Biochemist: The target is an ANTAR domain-containing protein from Methylobacterium: MARRQDETVTADKIAQVQRLSSALAARVRYAQMVRGPILPAQVDALLAAAMLLQEHGVPWPSLVEQVLHDLAQDLEHPEPSAAAEP

The starting binder is a nanobody, numbered sequentially along its chain: QVQLVESGGGSVQAGGSLRLSCAASGNTSSIILVGWFRQAPGKEREGVAALLPRIGIAYYADSVKGRFTVSLDNAKNTVYLQMNSLKPEDTALYYCAALTLEALGSNSRRPRYDYWGQGTQVTVSA

Predicted structure:
Amino acid sequence: MARRQDETVTADKIAQVQRLSSALAARVRYAQMVRGPILPAQVDALLAAAMLLQEHGVPWPSLVEQVLHDLAQDLEHPEPSAAAEP
Amino acid sequence: QVQLVESGGGSVQAGGSLRLSCAASGNTSSIILVGWFRQAPGKEREGVAALLPRIGIAYYADSVKGRFTVSLDNAKNTVYLQMNSLKPEDTALYYCAALTLEALGSNSRRPRYDYWGQGTQVTVSA
């Protein structure tokens, strides 16, 4: 049973995850804005944090929503290339 | 490393429904985004829907909101596109695509879906 001592600090832990997700989202957002490399570890951690918040019924910070939405839309249509791919 | 196979295309009359499947195999745990795209003759390929499979959140183009639904069967590694209230303008070749963690790490400043299926035809007659 994994819900022993951790349940007494669950609210503080969730608040910490919200802050972490905002910080991760800010770093990914910066990379999007400057068209710099998006770091896979930051995206992986951001997705893990967002999933945890959703599982606990806690709303995502608005920056997290924006970043994930923009990531999905920015990948929607690549420019045509010389080596055509379907 | 990842293979995607679409199925479920076909012909239906306007107002009908179809369900497309995108079966993924290979290193599917690396997939962070699955997208559905379509291309009609003489038109540019357009995004229809996208799914964050780890979270279960989906995004939709305005032209299909309320009519199309994306879902995931984790046990089968298969993403579905349920298309209801189909219109003749939905006629297109439909593709699924996946973005993986490897694509992000490949020094791409504009990451792109790095795996694509072969496409499945959907035809909606008036």

How does it sit?

Structural biologist: Mostly against helices. In CDR1, Ile32 and Leu33 meet target Leu47 and Ala72. CDR2 covers a largely hydrophobic patch including target Met51, Trp60 and Leu68, while CDR3 reaches target Ile38, Pro40, Val43 and Asp44. All structures and binding effects here are model predictions, so experiments might disagree.

Biochemist: What does L104Q do, in CDR3?

Structural biologist: Leu104 rests against target Pro40 and Val43. The mutation is predicted to weaken binding greatly, leaving no reliable pose. A polar amide probably suits that greasy surface poorly.

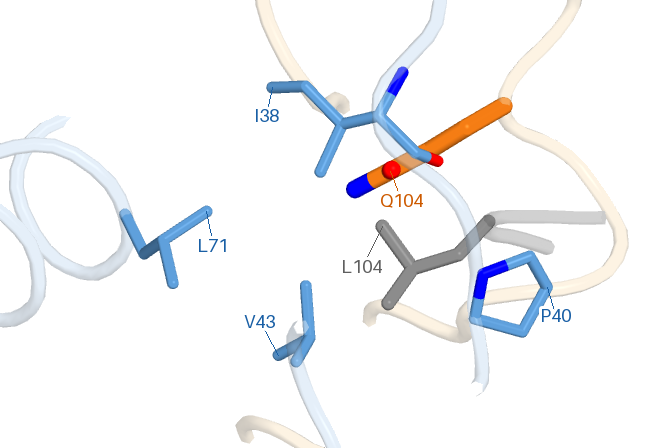
L104Q near target Ile38, Pro40 and Val43, with the old side chain gray, the new one orange and target residues blue. Here and below, any dashes link polar atoms that lie close in one sampled model; the discussion ignores those that don't recur across predictions.

Biochemist: And L99Y, in the same loop?

Structural biologist: Leu99 makes no consistent contact with the target. Predicted affinity is much lower, and the binder cannot be placed confidently. The contacts don't explain this; perhaps the larger ring disturbs the loop.

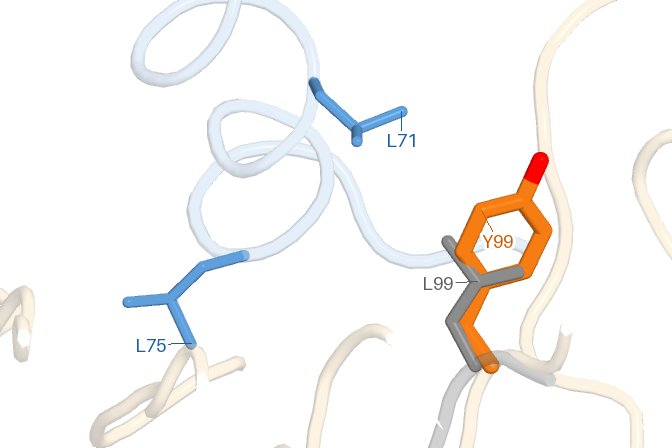
L99Y, with target Leu71 and Leu75.

Biochemist: What about the pair Y59N/R112L?

Structural biologist: Tyr59 in CDR2 lies against target His69 and Ala72, and Arg112 in CDR3 grazes target Pro78 and Glu79. The calculation strongly disfavors this mutant and finds no dependable pose. Losing the ring may matter, but the two effects cannot be separated.

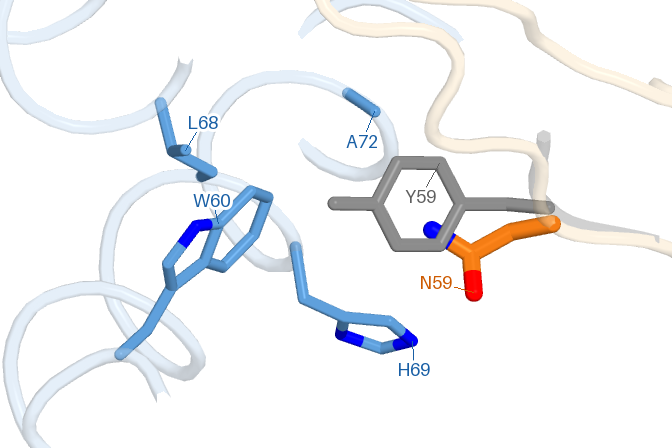
Y59N, with the mutant laid onto the earlier pose, near target His69 and Ala72.

Biochemist: How does R54G fare?

Structural biologist: Arg54 in CDR2 forms a salt bridge with target Asp44. Glycine is predicted to be highly deleterious, and the pose becomes uncertain. That charge pair plausibly anchors the loop, which glycine could also loosen.

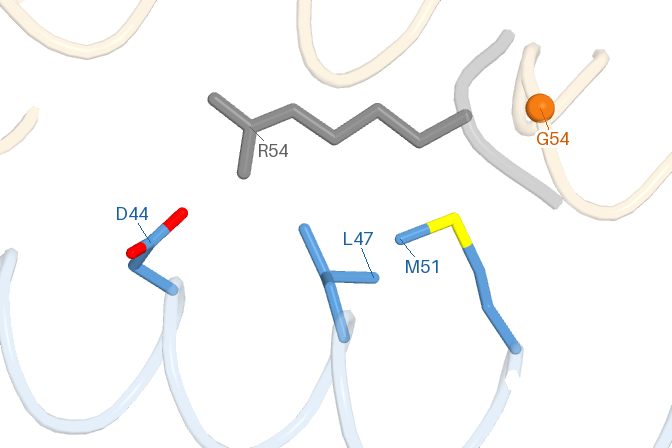
R54G, with target Asp44, Leu47 and Met51.

Biochemist: And I57R, further along CDR2?

Structural biologist: Ile57 leans on target Trp60. Arginine is predicted to boost binding, so this becomes the working design. It still meets Trp60 and adds a salt bridge to target Glu65, although binder Leu101 loses touch with target Asp44. A long aliphatic stem with a positive tip seems to suit a ring beside an acid.

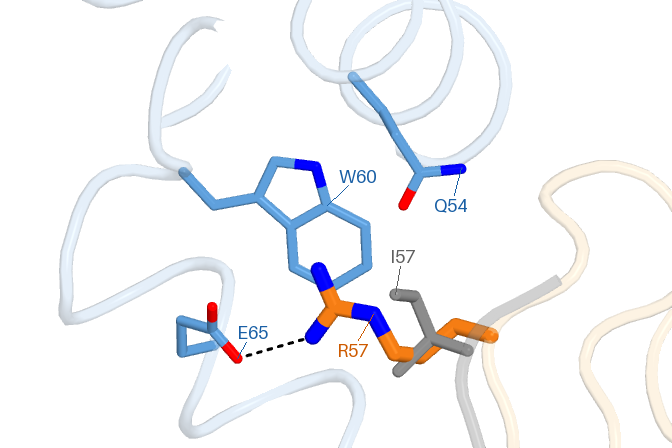
I57R, with target Gln54, Trp60 and Glu65.

Biochemist: What happens with G105A?

Structural biologist: Gly105 in CDR3 just brushes target Pro40. The calculation favors alanine, which joins Arg57 in the working design. Its own contact stays marginal, but the pose shifts: binder Leu33, Leu101 and Ser108 pick up target Leu75, Asp44 and Pro37, respectively, while binder Arg110 loses a salt bridge to target Asp74. Alanine may act by restricting the loop's shape.

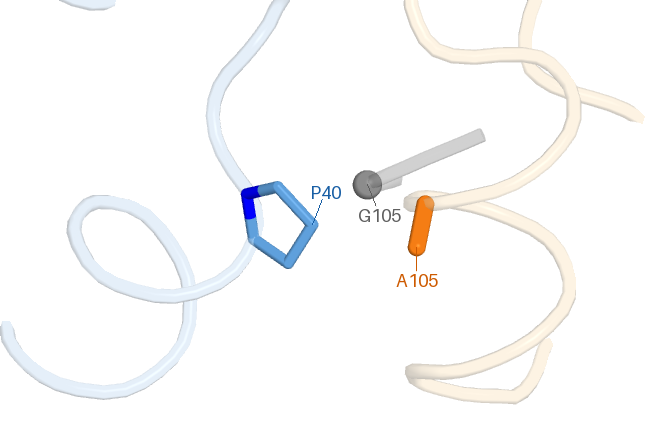
G105A, with target Pro40.

Biochemist: Back in CDR2, what about I55T?

Structural biologist: Ile55 nestles among target Leu47, Met51 and Trp60, with a backbone hydrogen bond to target Gln54. Threonine is predicted to diminish binding sharply, and no convincing pose emerges. Though similarly branched, it is probably too small and polar for this pocket.

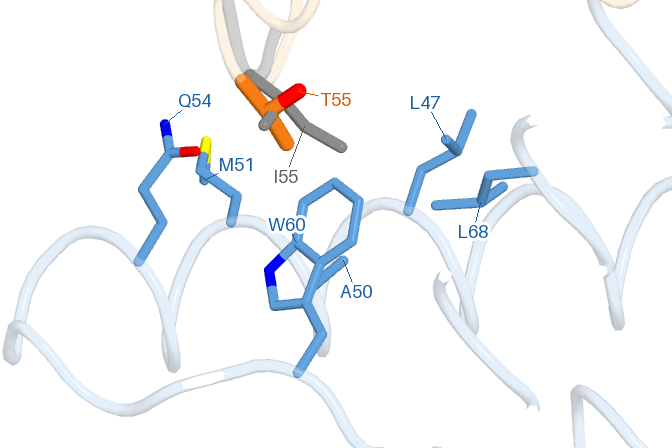
I55T, with the mutant laid onto the earlier pose, among target Leu47, Met51, Gln54 and Trp60.

Biochemist: And L52F/L101Y?

Structural biologist: Leu52 in CDR2 contacts target Leu47 and Leu68, and Leu101 in CDR3 contacts target Asp44. Predicted affinity is higher, and both mutations enter the working design. Phe52 additionally reaches target Leu71. Tyr101 covers target Pro40, Val43 and Asp44, hydrogen bonding to the aspartate, while binder Ile32 trades target Leu47 for Val43. The rings likely fill more of the surface, but neither can take the credit alone.

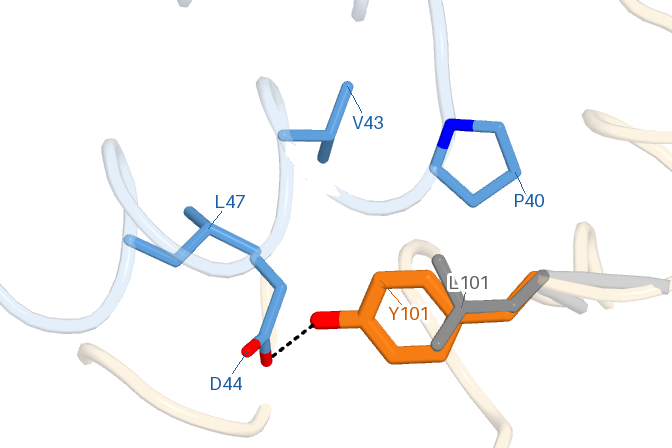
L101Y, with the old binder laid onto the new pose, near target Pro40, Val43 and Asp44.

Biochemist: What does L104R give?

Structural biologist: Leu104 now touches target Ile38, Pro40 and Val43. Arginine is strongly disfavored by the calculation. It finds no lasting contact, and the pose moves, parting binder Leu33 from target Ala72 and binder Phe52 from target Leu71, despite some new contacts elsewhere. As with glutamine, polarity seems unwelcome here.

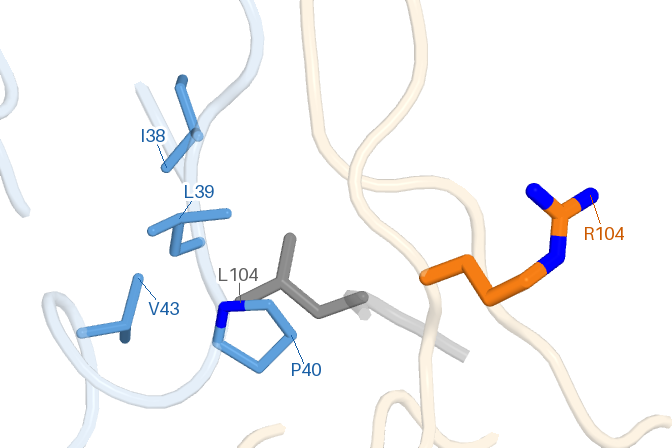
L104R, with target Ile38, Pro40 and Val43.

Biochemist: How about Y101I?

Structural biologist: Tyr101 spans target Pro40, Val43 and Asp44. The mutation is predicted to weaken binding. Isoleucine retains only Pro40, and binder Ile32 also lets go of target Val43. Tyrosine's reach and its hydrogen bond to Asp44 probably both help.

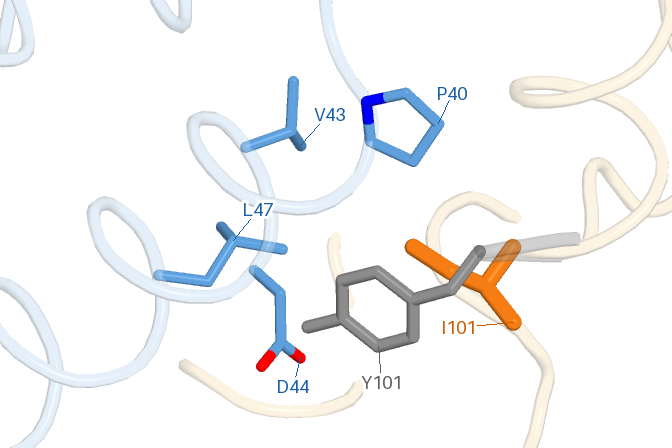
Y101I, with target Pro40, Val43 and Asp44.

Biochemist: And L104I?

Structural biologist: This replaces the same leucine on target Ile38, Pro40 and Val43. It is predicted to be neutral, so the working design keeps leucine. Isoleucine holds those contacts and adds target Leu39; binder Arg110 gains target Arg35, while binder Tyr101 loses target Val43. Either aliphatic shape apparently serves.

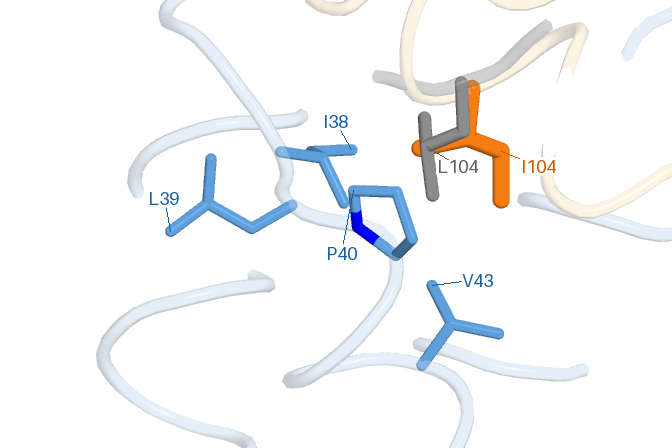
L104I, with target Ile38, Leu39, Pro40 and Val43.

Biochemist: What about L33F, in CDR1?

Structural biologist: Leu33 sits against target Leu71 and Ala72. Predicted affinity is far lower with phenylalanine. The ring keeps Ala72 but exchanges Leu71 for target Leu75, and binder Tyr101 comes off target Val43. It may be too bulky to settle against this helix.

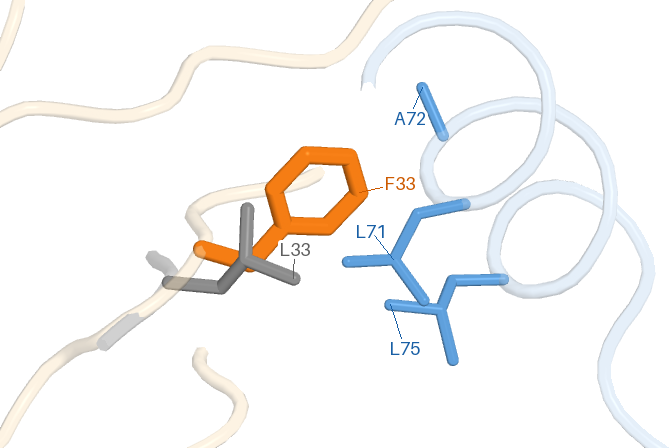
L33F, with target Leu71, Ala72 and Leu75.

Biochemist: How does F52L/L104P turn out?

Structural biologist: Phe52 contacts target Leu47, Leu68 and Leu71, and Leu104 covers target Ile38, Pro40 and Val43. The pair is predicted to be severely deleterious, with no trustworthy pose. Earlier designs dock with Leu52, so I suspect proline distorts CDR3, but this mutant doesn't isolate it.

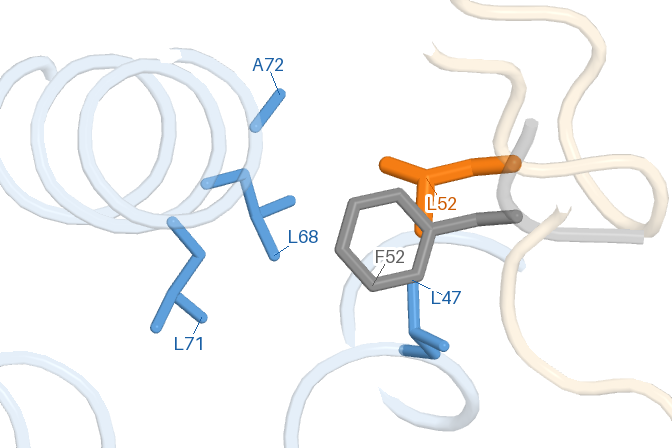
F52L, with target Leu47, Leu68 and Leu71.

Biochemist: And Y59S?

Structural biologist: Tyr59 still lies on target His69 and Ala72. Serine is predicted to diminish binding. It only skims Ala72, suggesting that the ring's broad face matters and a small polar group cannot replace it.

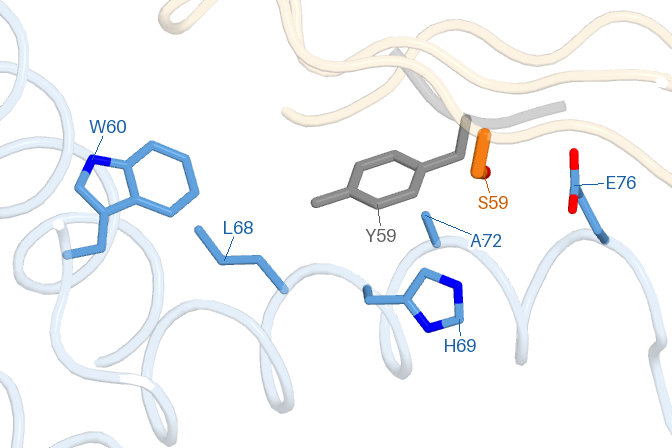
Y59S, with target Leu68, His69 and Ala72.

Biochemist: What does Y113G do?

Structural biologist: Tyr113 in CDR3 touches target Leu75. The calculation disfavors glycine, which has no persistent contact. Binder Ser108 also loses a backbone hydrogen bond to target Ile38, and binder Arg109 leaves target Pro37. The tyrosine may therefore brace the loop as well.

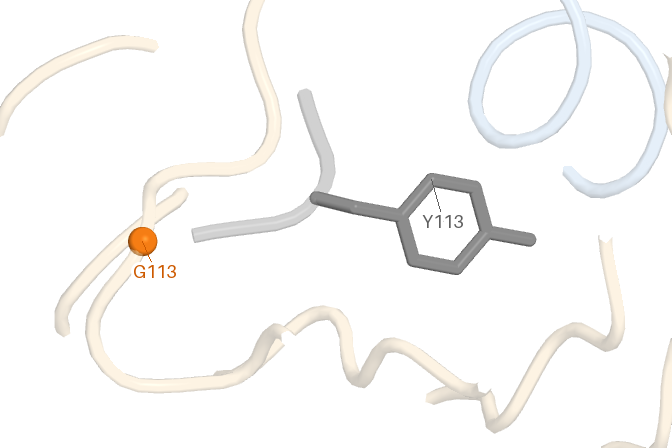
Y113G, with the old binder laid onto the new pose and no target residue close enough to draw.

Biochemist: And R57G?

Structural biologist: Arg57 rests on target Trp60 and pairs with target Glu65. Predicted affinity is lower. Glycine makes neither contact, and binder Tyr59 newly reaching target Leu68 apparently doesn't compensate. That fits arginine supplying both packing and charge.

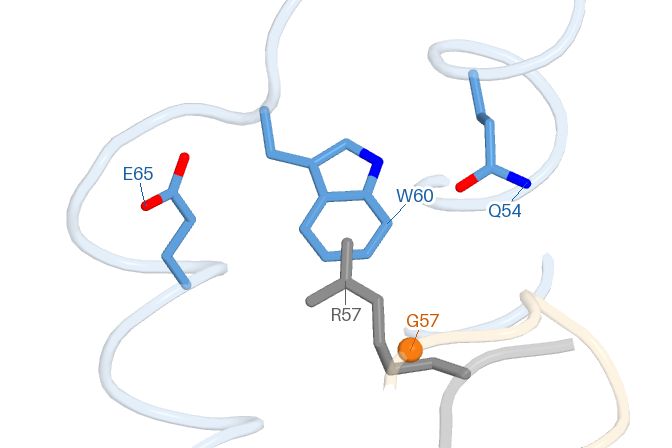
R57G, with target Gln54, Trp60 and Glu65.

Biochemist: Which design comes out best?

Structural biologist: The working design, L52F/I57R/L101Y/G105A, which has a confidently modelled interface and much higher predicted affinity than the start: QVQLVESGGGSVQAGGSLRLSCAASGNTSSIILVGWFRQAPGKEREGVAALFPRIGRAYYADSVKGRFTVSLDNAKNTVYLQMNSLKPEDTALYYCAALTYEALASNSRRPRYDYWGQGTQVTVSA

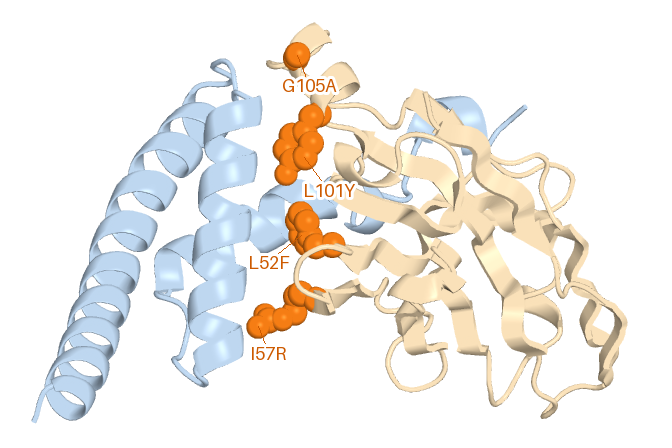
The final complex, with the target pale blue, the binder pale orange and side chains that differ from the start as orange spheres.

Biochemist: So what does this target want from a binder?

Structural biologist: The predictions favor well-fitted hydrophobic packing with matched polar partners. In CDR2, that means Ile55 in the pocket by target Met51 and Trp60, arginines at 54 and 57 for target Asp44 and Glu65, and Tyr59 over target His69 and Ala72. Phe52 fits the target's leucine patch, though its separate contribution is unknown. In CDR1, Leu33 suits target Leu71 and Ala72.

In CDR3, they favor Tyr101 against target Asp44, leucine or isoleucine at 104 over target Pro40 and Val43, alanine rather than glycine at 105, and Tyr113 by target Leu75. They argue against polar side chains at binder positions 55 and 104, the aromatic replacements tried at 33 and 99, and cutting back the arginines at 54 and 57 or the tyrosines at 59, 101 and 113.